# Nanobody mutations against a bacterial DUF493 protein

The surface that this nanobody covered on its target, a bacterial DUF493 domain-containing protein, spanned helices, strands and loops, including the C-terminal tail. It mixed hydrophobic side chains with hydroxyl groups and positive charges.

Target sequence: MSDDLLLRLKEKLDEHHSFPCPYTFKFIVPLAKFAEMVELLKGFKFTTRESRTGKYISFTAELHMESSERVISIYRAAASIEGLIAL

Starting nanobody: EVQLVESGGGLVQPGGSLRLSCAASGFTSDDYLDSWVRQAPGKGLEWIGRIFFFDLADYNPSLQSLVTISRDNSKNTLYLQMNSLRAEDTATYYCARLELTDDDPYYYWGQGTTVTVSS

This is the structural model for those sequences.
């Protein structure tokens, strides 16, 4: 994600949410990136589900987010993971 | 059962504008990403951009100033607005949906709509 895209995302987050609030992240990664995704979500509770073929794994985390800036920091970190899909 | 149908292509003069549509039907998942892709005659596929949550769009940097992706969820329709068209924008334009189900992520493609930029 570019810095411009993240700025526009922050604006939309502030428009649709009153922080602090719960926020749900959903990420899908290739299985090879499982450890990177676990490290990114270190310290947070999340659930996982493997795709039927086992080639992909989804992560769902509902976190209490203090601000849209915190949400953006998670998306920025996630963008460094090759093959990651954010929903 | 699932279907993506592009429309709105045709002949347009250089410098002109055109809006393409992509109607989606039969999809049941709320977890998807929609994209526009084009293929000029004799060339490979070129990614134009995608739209995801909060109607945010991400674009190919080389096309960003010329295109805008939007959608109308009430009509299940994706749009591509193109401006300042040039001869090199002549191509078949496709919409594609990456849908996330119980299976691996899968791309559905429309049949394409052809845009010809010529005077």
């Amino acid at each position: 994600m570019s810095d411009d895209l993240l700025l526009r995302l922050k604006e939309k987050l502030d428009e649709h949410h009153s922080f602090p609030c719960p926020y749900t992240f959903k990420f899908i990664v290739p299985l090879a990136k499982f450890a990177e995704m676990v490290e990114l979500l270190k310290g947070f509770k999340f659930t996982t589900r493997e795709s039927r073929t086992g080639k992909y794994i989804s992560f769902t985390a509902e976190l209490h987010m203090e601000s849209s800036e915190r949400v953006i920091s998670i998306y920025r970190a996630a963008a460094s993971i090759e093959g990651l899909i954010a929903l | 059962e699932v279907q993506l149908v592009e429309s709105g292509g045709g002949l347009v003069q250089p410098g002109g504008s055109l809006r393409l549509s992509c109607a989606a039907s039969g999809f049941t998942s709320d977890d998807y990403l929609d994209s526009w892709v084009r293929q000029a005659p004799g060339k490979g596929l070129e990614w134009i951009g995608r739209i995801f949550f909060f109607d945010l769009a991400d674009y190919n940097p080389s096309l960003q100033s010329l295109v805008t992706i939007s959608r109308d969820n009430s009509k299940n329709t994706l749009y591509l607005q193109m401006n300042s068209l040039r001869a090199e924008d002549t191509a078949t334009y496709y919409c594609a949906r990456l849908e996330l189900t119980d299976d691996d992520p899968y791309y559905y493609w429309g049949q394409g709509t052809t845009v010809t930029v010529s005077s």

All structures and outcomes described here were computed, not measured. Numbering runs sequentially along each chain and follows no antibody scheme. Each candidate was made from the best design so far, and only improvements were carried forward.

## L33Q

Binder L33, in CDR1, rested against target L87. The L33Q variant was a keeper, predicted to bind better than the starting design. Glutamine formed a hydrogen bond to the backbone of target A86, suggesting that the tail offered a polar partner that leucine could not use.

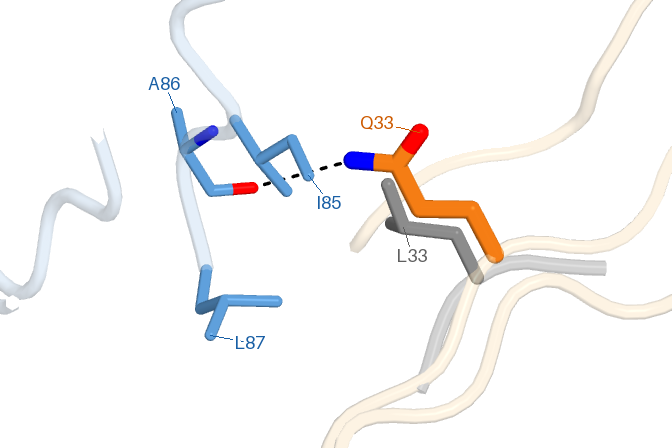
L33Q beside target I85, A86 and L87, with the old side chain gray, the new one orange and target residues blue. Here and below, any dashes link polar atoms that lie close in one sampled model; the description keeps to bonds found in a majority of the models.

## D31K

Binder D31, in CDR1, formed a salt bridge with target K26 and touched L87. The D31K variant's predicted affinity was maintained. Lysine placed a like charge near K26, so the contacts did not explain this tolerance.

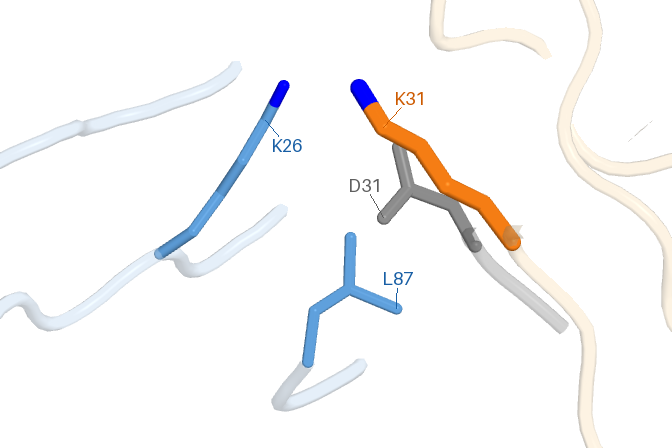
D31K with target K26 and L87.

## A57I

Binder A57, in CDR2, hydrogen-bonded through its backbone to target R8. For A57I, modelled binding was on a par with the best design so far. The bond persisted, as might be expected of a main-chain interaction.

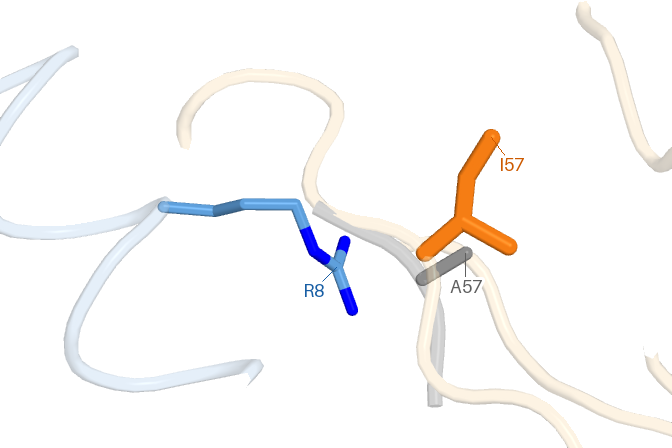
A57I with target R8.

## L56V and D104L

Binder L56, in CDR2, lay against target L5, R8 and L9, while D104, in CDR3, hydrogen-bonded to the target's S51–T53 loop. The L56V/D104L candidate was predicted to engage the target less strongly than the best design so far. Valine touched R8, L9 and K12, and L104 only grazed R49, S51 and S58. The lost hydrogen bonds were a plausible cause, though this pair alone could not establish that.

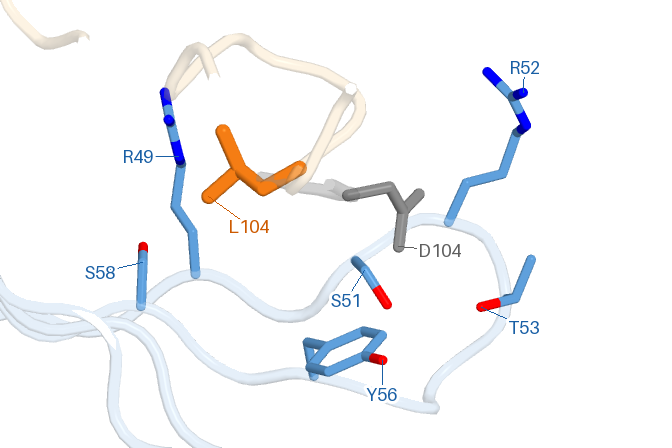
D104L with target R49, S51, R52, T53, Y56 and S58.

## L100V

Binder L100, in CDR3, sat against target I28 and L87. The computed effect of L100V on binding was an improvement, and it was carried forward. Valine touched the same residues. Its shorter branched side chain may have fitted more easily, but the contacts gave no clear reason.

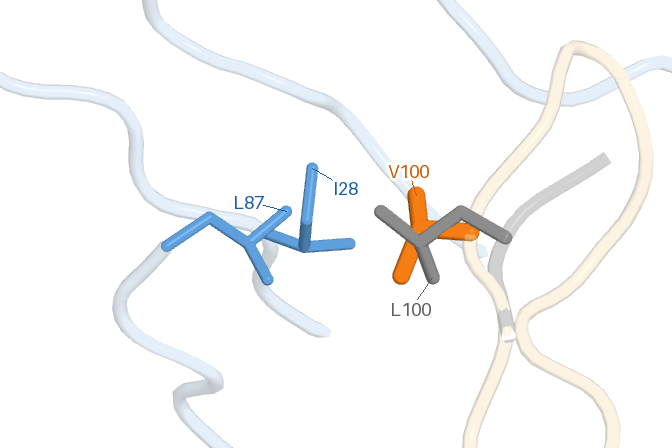
L100V with target I28 and L87.

## F54G and L56S

In CDR2, binder F54 contacted target L9, K12, L13 and H17, and L56 touched R8 and L9. In the prediction, the F54G/L56S variant seemed to bind less strongly than the best design so far. The nanobody shifted: G54 made a backbone hydrogen bond with target T24, while S56 bonded to Y23 and touched L13. Removing both hydrophobic side chains probably loosened its seat on the helix.

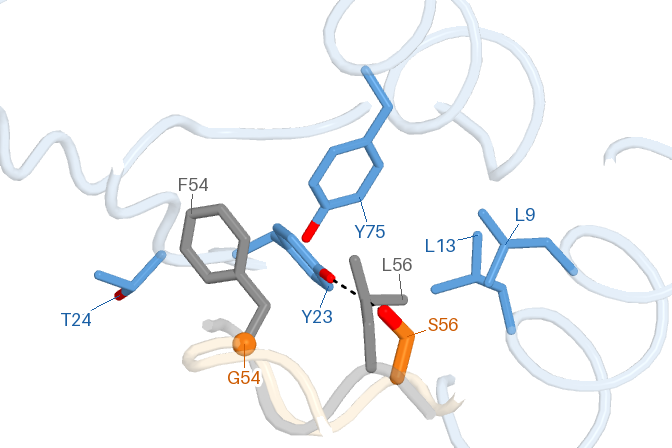
F54G and L56S, with the old binder laid onto the new pose, near target L9, L13, Y23, T24 and Y75.

## L56V

Binder L56, touching target R8 and L9, was next changed alone. L56V brought no predicted gain and no loss. Valine reached L5, R8, L9 and K12, so a smaller hydrophobic residue apparently served equally well.

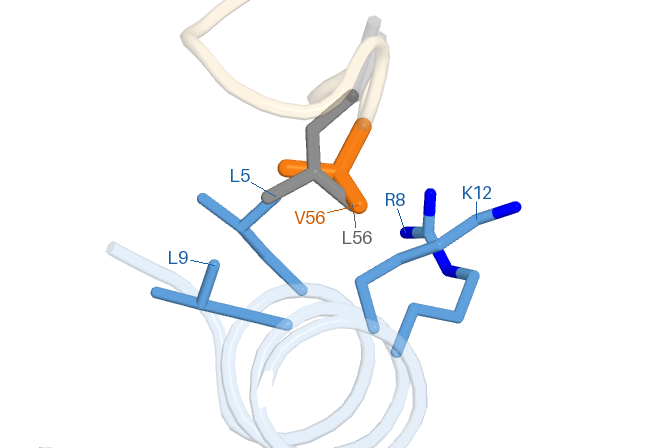
L56V with target L5, R8, L9 and K12.

## L56V and D104L with V100 in place

Binder L56 touched target R8 and L9, while D104 hydrogen-bonded to S51 and T53 and also contacted K55 and Y56. With L56V and D104L together, predicted affinity decreased. Valine made the same contacts as it had alone, whereas L104 lay against T53 and Y56 without the hydrogen bonds. Because L56V alone was neutral, the loss pointed to D104L, probably because leucine cannot bond to hydroxyl groups.

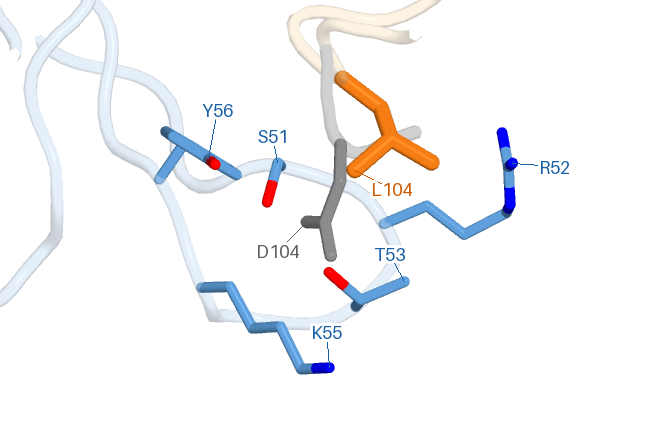
D104L with target S51, R52, T53, K55 and Y56.

## Q33R

Binder Q33 hydrogen-bonded to the backbone of target A86. For Q33R, modelled binding showed a loss relative to the best design so far. Arginine leaned on I85 and gave up the bond, perhaps being too long to position its donor groups there.

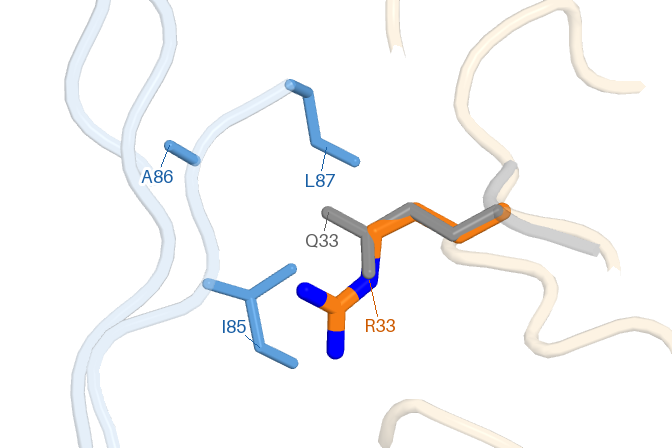
Q33R with target I85, A86 and L87.

## F54Y and D58E

Binder F54 contacted target L9, K12, L13 and H17, and D58, also in CDR2, touched L5. The F54Y/D58E candidate was predicted to engage the target about as strongly as the best design so far. Tyrosine kept L9, K12 and L13, reached H16 and hydrogen-bonded to H17, while glutamate still touched L5. Both mutations largely preserved the original chemistry, which may explain the tie.

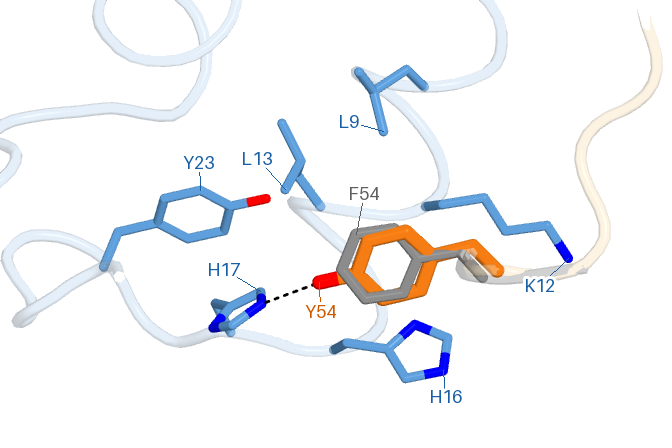
F54Y with target L9, K12, L13, H16, H17 and Y23.

## R50V

Binder R50, in CDR2, only brushed target L5. The computed effect of R50V on binding was neutral. Valine found no lasting partner on the target, and although some contacts changed elsewhere, the position appeared peripheral.

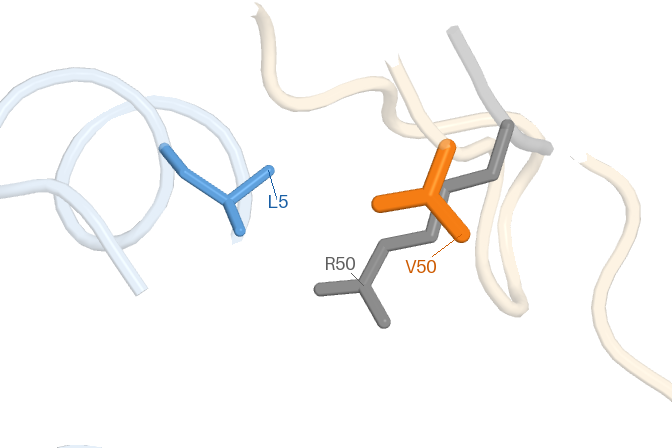
R50V with target L5.

## D102Y

Binder D102, in CDR3, shared a backbone-to-backbone hydrogen bond with target R52. As modelled, D102Y seemed to bind about as strongly as the best design so far. Tyrosine kept the bond and also rested against R52, suggesting that the main chain mattered more here than the side chain.

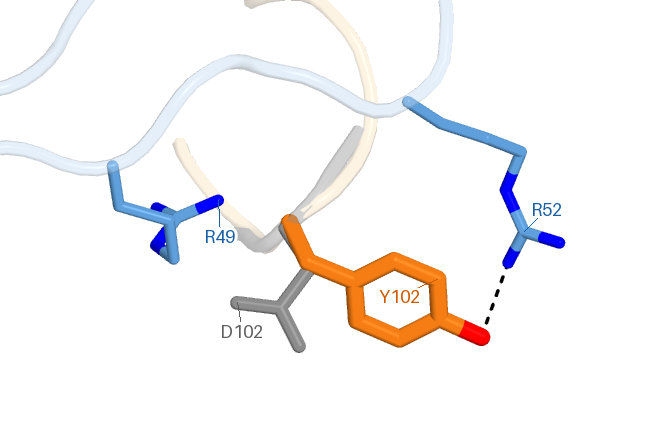
D102Y with target R49 and R52.

## F54I

The ring of binder F54 lay among target L9, K12, L13 and H17. F54I was one to drop, with weaker predicted binding. Isoleucine touched L9 and Y23, the nanobody moved, and binder F53 lost target Y75. Hydrophobicity alone was apparently no substitute for a broad aromatic ring.

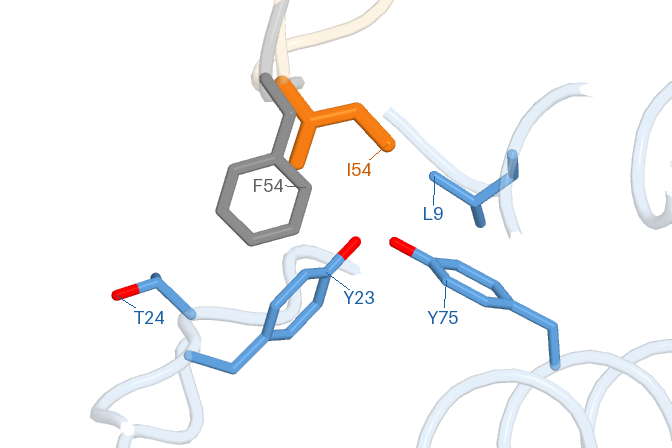
F54I, with the old binder laid onto the new pose, near target L9, Y23, T24 and Y75.

## F54W and D104E

Binder F54 contacted target L9, K12, L13 and H17, while D104 hydrogen-bonded to S51 and T53. The F54W/D104E variant's predicted affinity increased, and both mutations were carried forward. Tryptophan touched M1, L9 and Y75 and made a backbone hydrogen bond to K12. Glutamate kept the bonds to S51 and T53 and added one to the T53 backbone. A larger ring and a longer acid could each have helped, but neither was tested alone.

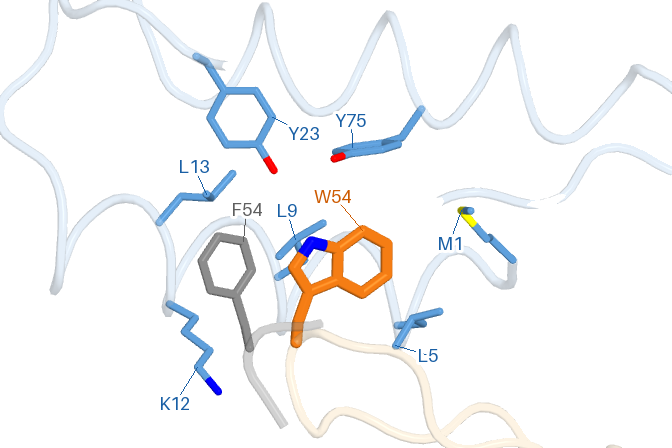
F54W with target M1, L5, L9, K12, L13, Y23 and Y75.

## Y106D

Binder Y106, in CDR3, hydrogen-bonded to target R52. For Y106D, the modelled result was parity with the best design so far. Aspartate formed a salt bridge with R52, so one polar interaction apparently replaced another.

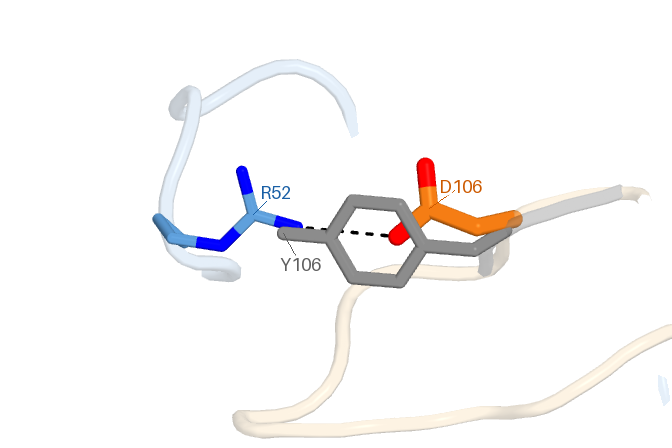
Y106D with target R52.

## Q33Y

Binder Q33 still bonded to the backbone of target A86. The Q33Y candidate was predicted to engage the target less strongly than the best design so far. Tyrosine kept that bond and touched I85, but binder D31 lost its salt bridge with target K26. The bulky ring may have disturbed its neighbours.

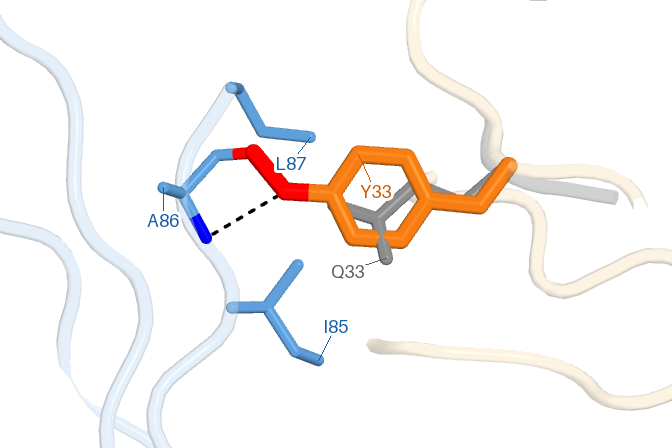
Q33Y with target I85, A86 and L87.

## Y32R and W54I

Binder Y32, in CDR1, skimmed target L87, while W54 contacted M1, L9, K12 and Y75. The computed effect of Y32R with W54I was a reduction in binding. Arginine likewise only skimmed L87, and isoleucine touched just K12. Losing the ring was the likelier cause, given F54I, although Y32R could not be excluded.

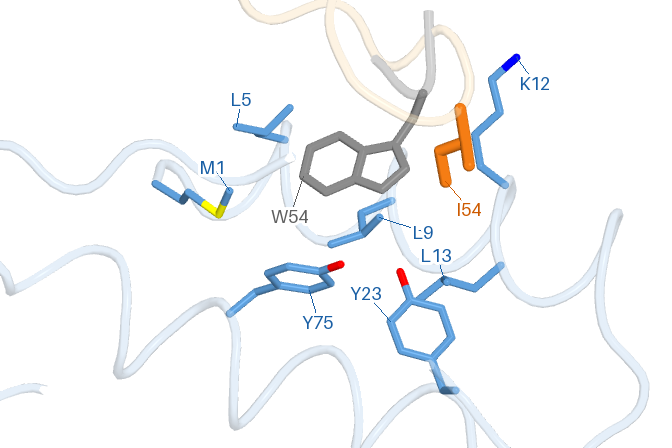
W54I with target M1, L5, L9, K12, L13, Y23 and Y75.

## Y106L

Binder Y106 held its hydrogen bond to target R52. In the prediction, Y106L seemed to bind far less strongly than the best design so far. Leucine made no consistent target contact, and binder F53 and D58 lost contacts with target A86 and S2, respectively. Since aspartate had been tolerated, R52 probably needed a polar partner here.

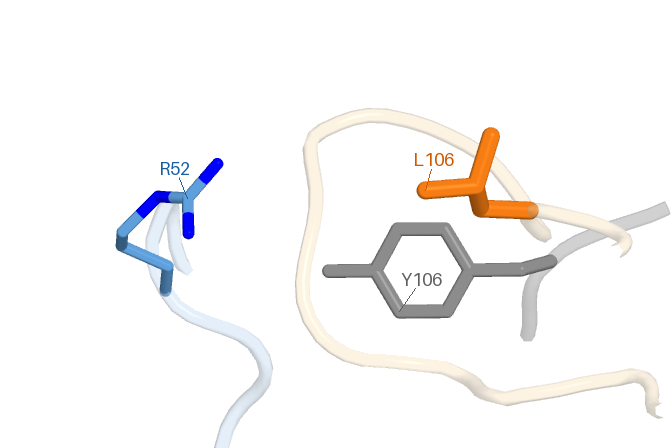
Y106L with target R52.

## The resulting design

The best design overall carried L33Q, F54W, L100V and D104E. It was predicted to bind far better than the start, with a confidently modelled interface.

Final nanobody: EVQLVESGGGLVQPGGSLRLSCAASGFTSDDYQDSWVRQAPGKGLEWIGRIFFWDLADYNPSLQSLVTISRDNSKNTLYLQMNSLRAEDTATYYCARLEVTDDEPYYYWGQGTTVTVSS

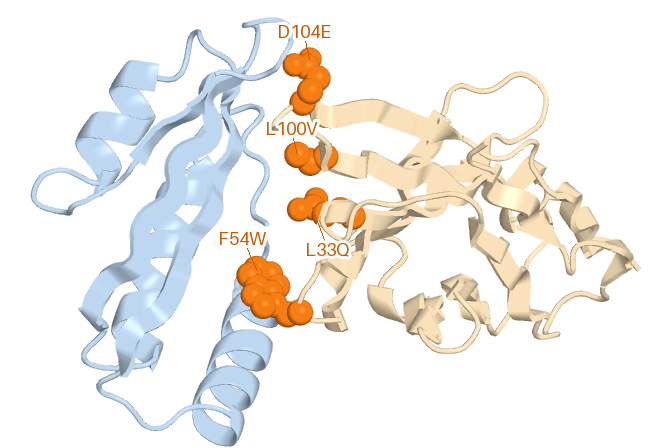
The whole final complex, with the target pale blue, the binder pale orange and side chains that differ from the start as orange spheres.

## What this target wants from a binder

At the target's N-terminal helix, the predictions favored an aromatic residue at binder position 54, supported by F52 and by leucine or valine at 56. At the target's tail, they favored glutamine at 33, bonded to the A86 backbone, and compact valine at 100 against I28 and L87. Binder F53, L98 and P105 also covered the tail but were never varied.

The target's S51–T53 loop favored polar partners: an acid at binder position 104 for its hydroxyl groups, and tyrosine or aspartate at 106 for R52. Binder positions 31, 50, 57 and 102 tolerated the mutations tried without benefit.

The predictions argued against removing the ring at 54, placing arginine or tyrosine at 33, and putting leucine at 104 or, above all, at 106.